Antibody Fv design against a bacterial DNA-binding protein

The target was a bacterial DNA-binding protein, possibly a single domain of it. The site was largely helical and mixed aromatic and aliphatic side chains with charged ones. All structures and outcomes here came from computer prediction, and none was measured.

Target sequence: MEILTPKEASELLKISEYTVLDYARKGKIPARKVANRWRFSKDELIGWFGAPALDILLKEAEQEYREGKTVRLWPSEQ

Starting Fv: VH: QVQLVQSGAEVKKPGASVKVSCKASGYNFLLNSAVWVRQAPGQGLEWMGDLVLIRGLTFYSENFKGRVTMTRDTSTSTVYMELSSLRSEDTAVYYCARQKLFDSFLDHWGQGTLVTVSS VL: DIQMTQSPSSLSASVGDRVTITCQASQDIDFLLSWYQQKPGKAPKLLIYYADNLEDGVPSRFSGSGSGQDYTLTISSLQPEDFATYYCLQSWSSESTFGQGTKLEIK

This is the structural model for those sequences.
Amino acid sequence: MEILTPKEASELLKISEYTVLDYARKGKIPARKVANRWRFSKDELIGWFGAPALDILLKEAEQEYREGKTVRLWPSEQ
Amino acid sequence: QVQLVQSGAEVKKPGASVKVSCKASGYNFLLNSAVWVRQAPGQGLEWMGDLVLIRGLTFYSENFKGRVTMTRDTSTSTVYMELSSLRSEDTAVYYCARQKLFDSFLDHWGQGTLVTVSS
Amino acid sequence: DIQMTQSPSSLSASVGDRVTITCQASQDIDFLLSWYQQKPGKAPKLLIYYADNLEDGVPSRFSGSGSGQDYTLTISSLQPEDFATYYCLQSWSSESTFGQGTKLEIK
């Protein structure tokens, strides 16, 4: 079972690390805290979407990346 | 083109239930949330709940917990909000709205459905 | 539960005025705030997302700012079509909340 950091989960889902942490905090994606750090099972994330929906998500994320939208900059961090 | 088309106006008696539908088109249905918001006459917007469509995962406002149920029908790209044990103060316009998966804002709204609860 | 307090509750202003509407959250919401405009008899319309991002098709006279608990919507030169009620929405928690609204009337 492959366990991902927030950064690795963000790379898998093609969303910002901020968004991964936000969704984990809200309980909107499968996540657990281990030693006060967020961790993600790759299999659980893939299973959460299902292969057809994940494929569509990644294609849409790739298009947004080409348009400069995949990594959103928050005013306080930029 | 993103569209959210809601069912028509309803008149109900106190104690009844109402089920409002919202048919989505122009986007990948499961890669979104459906959010329900209501507005009583002359009043502000009230957030009712969020249905994360990929898993059917729901988050309800505590003000409606126990009386509201949000469901989906993936085959027809339709979401439903059912409010039970209706009272006169439930008279409002009910909106469905879209939130893209991983976004935190409501970018498209249905036209609204008036529900009138009167004796 | 995160409470959102809008100020003012209502105001009247003239065409060309600079108008400022504020929302205060009961806790830090880390820019997870959006602004909506609603005209009588119509559904709300998204104006600003993530505190300061202008939605496509929204006139550039609208802008958003703020951080932490305090957020502001500014209309730099008020137009007659800006007569509406304005709402903020926090999305920090899984239970979102609207502010109570600000009714803007044009003199």

Residues were numbered sequentially along each chain. Each trial was built on and compared with the current lead, initially the starting Fv.

In trial 1, heavy-chain L31F + heavy-chain S104W + light-chain F31Y seemed to strongly disfavor complex formation in the model. The variant could not be placed reliably on the target. Heavy-chain L31 had rested against target A53, I56 and L57, heavy-chain S104 had grazed target D22 and K26, and light-chain F31 had met target W74. All three side chains grew, so crowding was a possible cause.

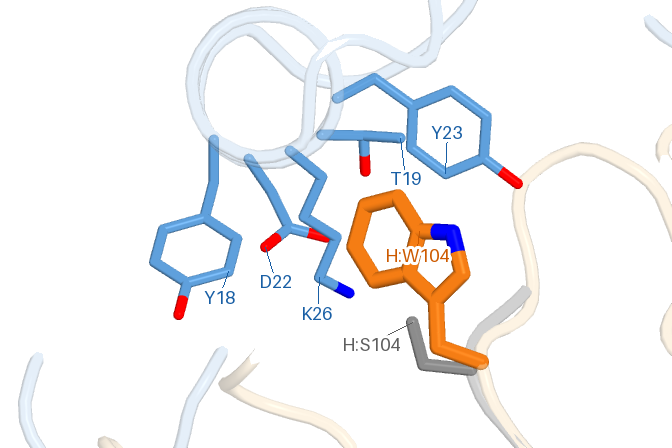
Heavy-chain S104W laid onto the lead's pose near target D22, Y23 and K26, with the old side chain gray, the new one orange and target residues blue. Dashes in these pictures mark polar contacts in a single prediction; the text goes by what most predictions agree on, which may be fewer bonds.

With heavy-chain I54H + heavy-chain R55L + light-chain L32I in trial 2, predicted binding appeared greatly diminished, and no dependable complex emerged. Heavy-chain I54 had lain against target W48 and F49, heavy-chain R55 along target W48, and light-chain L32 against target Y18. Polar histidine may have suited that aromatic surface poorly, but its effect was not isolated.

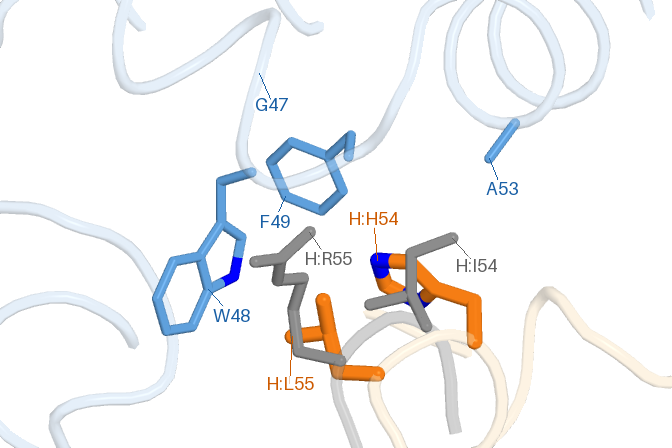
Heavy-chain I54H + R55L beside target W48 and F49.

Heavy-chain L31D + heavy-chain L101S + light-chain F31W, in trial 3, produced much looser predicted binding. The binding position was again uncertain. The leucines had covered target F49, A53, I56 and L57, and aspartate and serine probably compensated poorly for that lost hydrophobic contact.

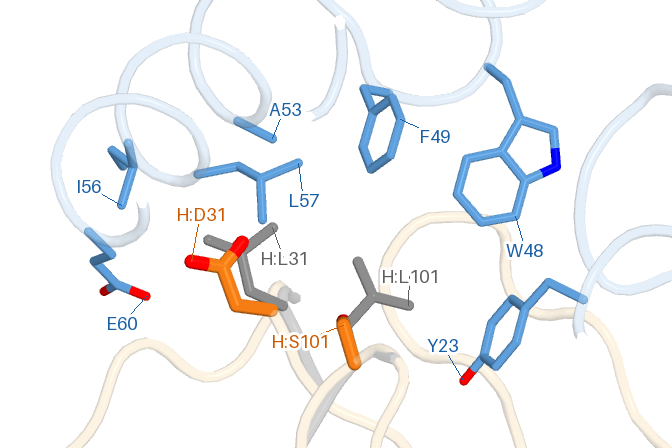
Heavy-chain L101S + L31D laid onto the lead's pose near target F49, I56 and L57.

In trial 4, the modeled complex suggested that heavy-chain L31A + heavy-chain K100R + light-chain D30N loosened binding considerably. The alanine only brushed the helix around target I56. Arginine kept the positive charge of heavy-chain K100 but lost its salt bridge to target E64, and asparagine lost the hydrogen bond from light-chain D30 to target Y18. Even conservative replacements did not preserve these contacts.

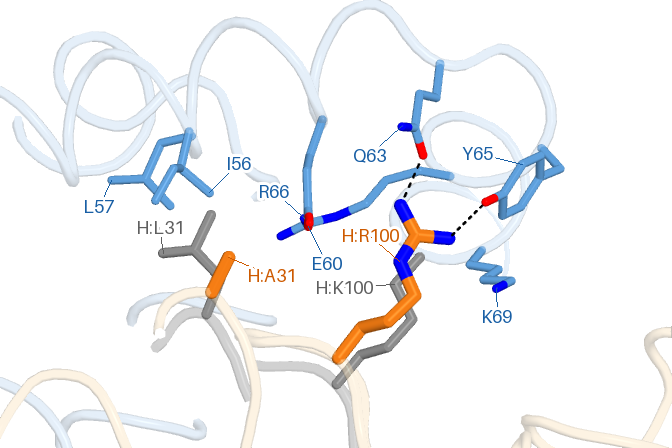
Heavy-chain K100R + L31A near target I56, L57 and E60.

Trial 5 examined heavy-chain R55V + light-chain S91D + light-chain S94E. Predicted binding was sharply diminished. Valine still touched target W48, aspartate added a salt bridge to target K26, and glutamate hardly reached that lysine. Elsewhere some contacts formed while others lapsed, including that of heavy-chain I54 with target W48. The contacts did not clearly explain so large a loss.

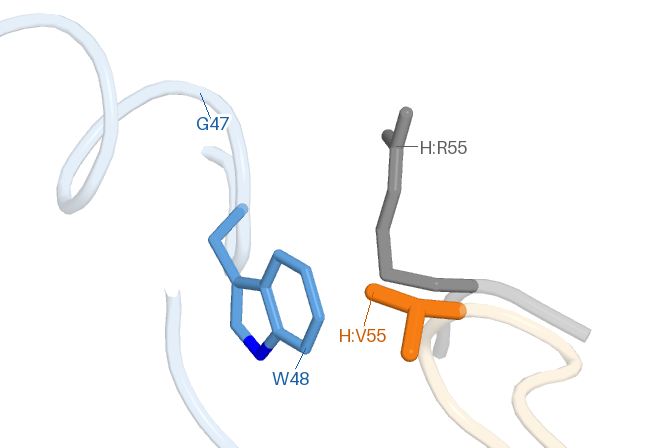
Heavy-chain R55V beside target G47 and W48.

Introducing heavy-chain S33E in trial 6 raised predicted affinity. Serine had made no consistent contact, whereas glutamate hydrogen-bonded to target Y23 and formed a salt bridge with target K28, which already paired with heavy-chain D50. Its length and charge apparently suited both partners, outweighing a lost contact between light-chain F31 and target W74. This variant became the current lead.

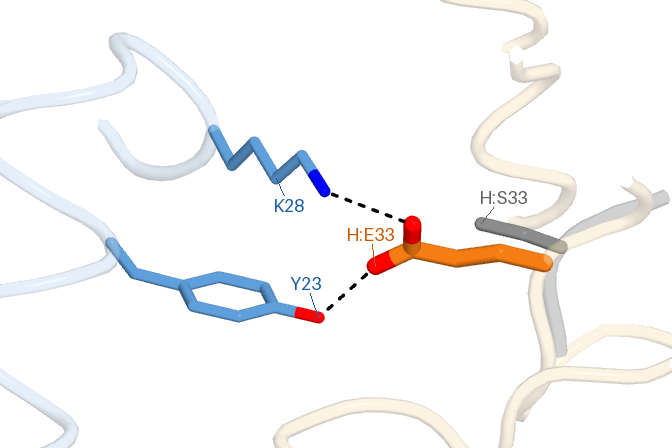
Heavy-chain S33E with target Y23 and K28.

In trial 7, heavy-chain F102P + light-chain S93F + light-chain S94Y seemed to weigh heavily against the modeled complex. Heavy-chain F102 had nestled among target I15, T19, Y23, F49 and L57, with a backbone hydrogen bond to Y23. Proline, smaller and lacking an amide hydrogen, kept only target I15 and T19, which likely accounted for much of the loss. The light-chain aromatics found no new partners.

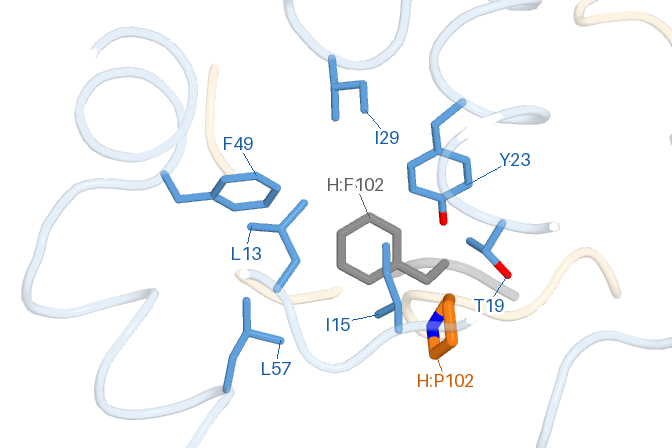
Heavy-chain F102P among target I15, T19, Y23, F49 and L57.

With light-chain Y49F in trial 8, predicted binding appeared unaffected. This framework tyrosine had leaned on target R72, and phenylalanine touched it only lightly, suggesting that the hydroxyl contributed little. The current lead kept tyrosine.

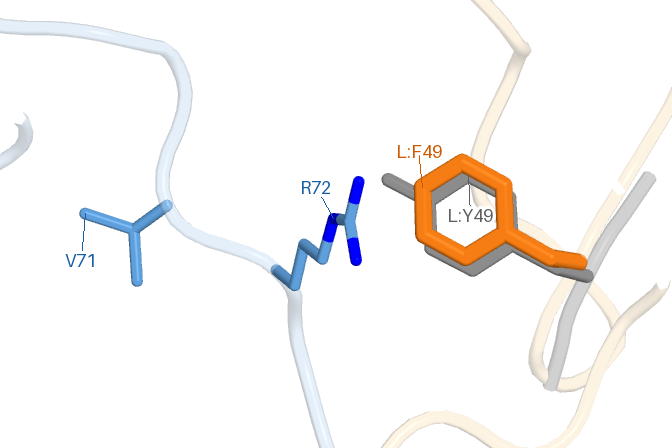
Light-chain Y49F near target V71 and R72.

Heavy-chain R55V + heavy-chain F102M + light-chain S93W, in trial 9, gave far looser predicted binding and no trustworthy placement. Flexible methionine may have filled the pocket around target Y23 and F49 less well than a flat ring. However, heavy-chain R55V had also been part of an earlier loss, and tryptophan added bulk near target R25 and K26.

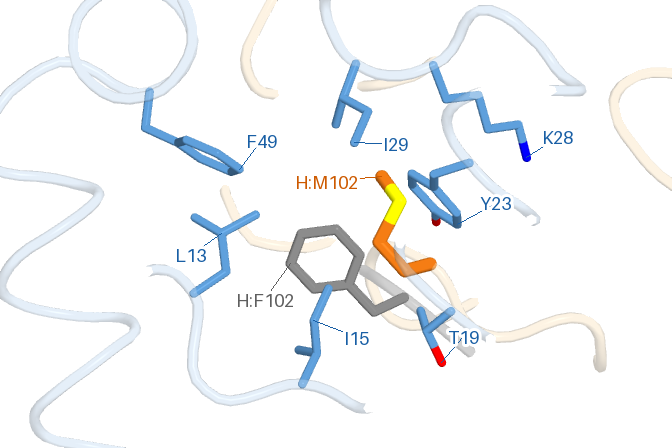
Heavy-chain F102M laid onto the lead's pose among target I15, Y23 and F49.

For trial 10, the model suggested that heavy-chain N28T + R55Y + F105I loosened binding. Each new residue kept its predecessor's contact: threonine hydrogen-bonded to target E60, tyrosine lay against target W48, and isoleucine met target R72. Heavy-chain F102 slipped away from target L57, but the contacts otherwise offered little explanation.

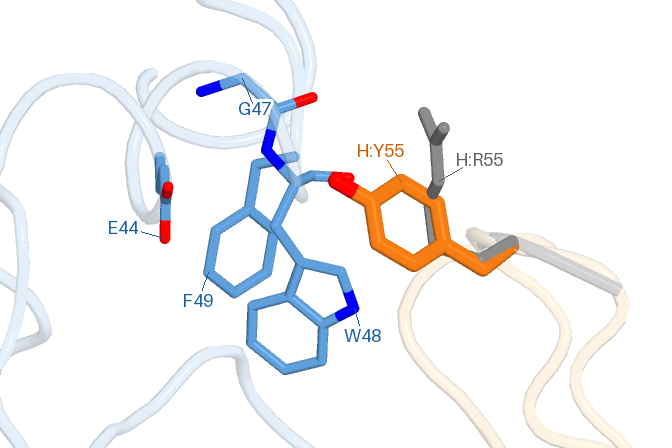
Heavy-chain R55Y near target G47, W48 and F49.

Trial 11 examined heavy-chain I54V, which left predicted binding about the same. Valine still reached target W48 and F49, so a slightly shorter branched side chain apparently sufficed. It was not carried forward.

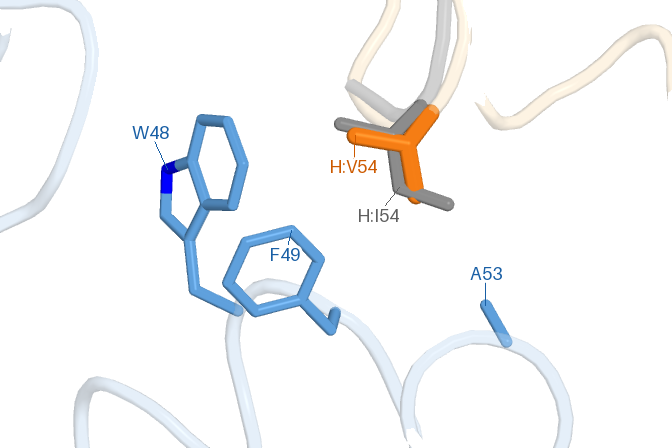
Heavy-chain I54V against target W48 and F49.

Introducing heavy-chain N28F + heavy-chain D103L + light-chain F31I in trial 12 raised predicted affinity. Phenylalanine traded a hydrogen bond to target E60 for contact with target A53 and I56. Leucine settled against target V71 and R72, where aspartate had made little contact, and isoleucine met target W74 instead of P75. Wider hydrophobic coverage plausibly outweighed a new approach of heavy-chain K100 to the like-charged target R72. All three entered the current lead, their separate contributions unknown.

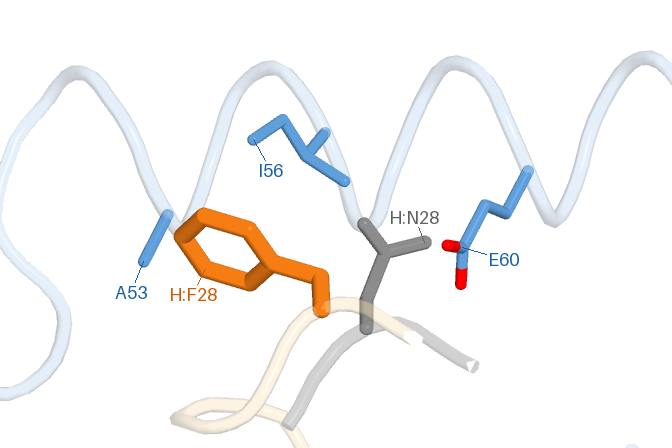
Heavy-chain N28F near target A53, I56 and E60.

In trial 13, heavy-chain L101Y + light-chain D52R + light-chain S94V seemed to leave modeled complex formation unaffected. Tyrosine kept leucine's contacts with target Y23 and F49, reached target I29, and hydrogen-bonded to target W48 and the K28 backbone. Arginine skimmed target Q78, and valine stayed against target K26. The added bonds may only have repaid the cost of burying a hydroxyl. None of these replacements was kept.

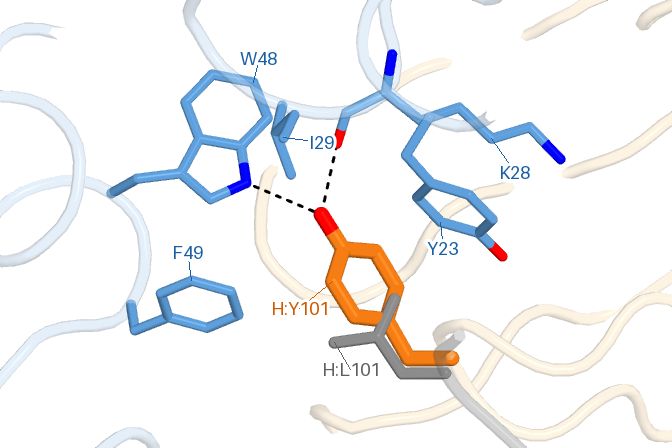
Heavy-chain L101Y among target Y23, K28, I29, W48 and F49.

With heavy-chain L31V + heavy-chain F59Y + light-chain Y50W in trial 14, predicted binding appeared diminished. The shorter valine lost target F49 and I56, and the contact between heavy-chain I54 and target W48 also lapsed. Tyrosine added a hydrogen bond to the target K26 backbone and tryptophan reached target V71, but these apparently did not make up for the thinner hydrophobic packing.

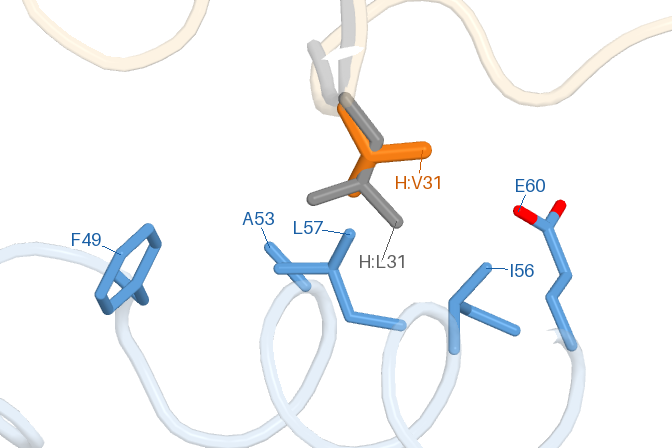
Heavy-chain L31V near target F49, A53, I56 and L57.

Heavy-chain L57Q + light-chain D30G + light-chain I31F, in trial 15, produced tighter predicted binding. Glutamine hydrogen-bonded to the backbone of target G27, which leucine had only grazed, suggesting that a polar group suited this loop. Glycine gave up the side-chain contacts with target Y18 but kept a backbone hydrogen bond to it. The restored phenylalanine stayed against target W74, and heavy-chain L101 gained target W48. The three were carried forward together, with none isolated as the cause.

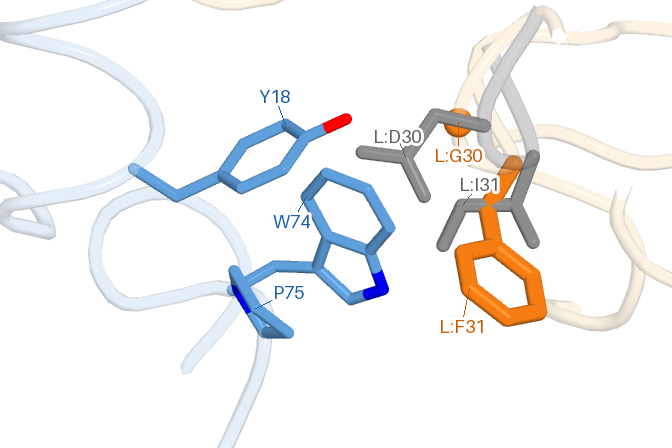
Light-chain D30G + I31F near target Y18, W74 and P75.

In trial 16, the model suggested that heavy-chain I54M + heavy-chain L101D + light-chain Y49V greatly loosened binding. No credible arrangement was found. Heavy-chain L101 had sat among target Y23, W48 and F49, where burying a carboxylate would probably be costly. The other replacements may have disturbed packing against target W48, F49 and V71.

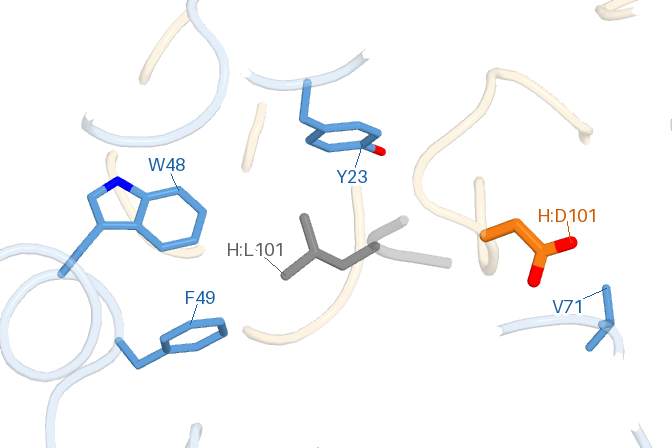
Heavy-chain L101D laid onto the lead's pose among target Y23, W48 and F49.

Trial 17 examined heavy-chain I54L + L101F + F102I. Predicted binding fell steeply. Leucine retained target W48 and F49, and the new phenylalanine extended to target K28 and I29. Isoleucine, however, kept only target I15 and L57 and lost the backbone hydrogen bond to target Y23. A ring at the neighboring position apparently could not stand in for heavy-chain F102.

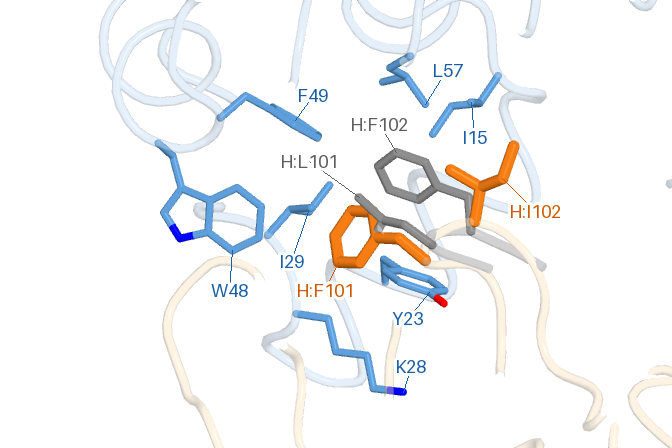
Heavy-chain F102I + L101F among target I15, Y23, I29, F49 and L57.

The best design was the lead from trial 15, predicted with a confident interface and far better binding than the start. It carried heavy-chain N28F + S33E + L57Q + D103L and light-chain D30G, with light-chain F31 back in place.

Final Fv: VH: QVQLVQSGAEVKKPGASVKVSCKASGYFFLLNEAVWVRQAPGQGLEWMGDLVLIRGQTFYSENFKGRVTMTRDTSTSTVYMELSSLRSEDTAVYYCARQKLFLSFLDHWGQGTLVTVSS VL: DIQMTQSPSSLSASVGDRVTITCQASQDIGFLLSWYQQKPGKAPKLLIYYADNLEDGVPSRFSGSGSGQDYTLTISSLQPEDFATYYCLQSWSSESTFGQGTKLEIK

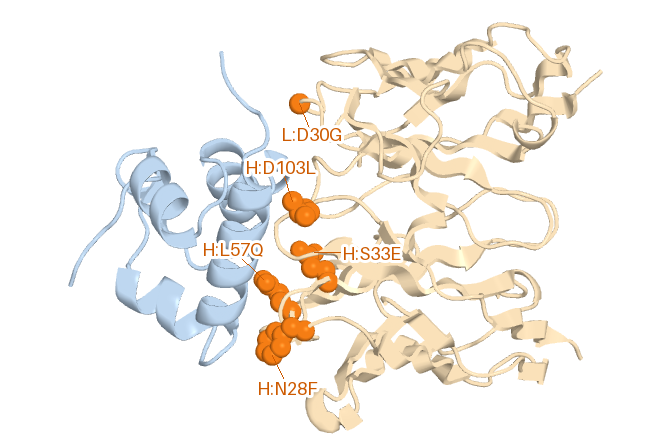
The whole final complex, with the target pale blue, the binder pale orange and side chains differing from the start as orange spheres.

The predictions favored a hydrophobic center, with heavy-chain F102 in the pocket of target I15, T19, Y23, I29, F49 and L57, and heavy-chain L31 along target A53, I56 and L57. Every variant replacing either fared worse, though always alongside other replacements. Near target W48 and F49, heavy-chain position 54 accepted isoleucine or valine, and position 101 leucine or tyrosine. Heavy-chain F28 and L103 extended the nonpolar surface toward target I56 and V71, while light-chain F31, L32 and Y50 surrounded target W74.

Among polar contacts, the clearest predicted gain came from heavy-chain E33, which engaged target Y23 and joined heavy-chain D50 at target K28. The favored design also paired heavy-chain K100 with target E64 and bonded heavy-chain Q57 and R55 to the target backbone. The predictions argued against combinations that put small polar or acidic residues at heavy-chain 31 or 101, removed the ring at heavy-chain 102, or replaced heavy-chain R55. Added hydrogen bonds and salt bridges did not rescue variants that also lost central packing.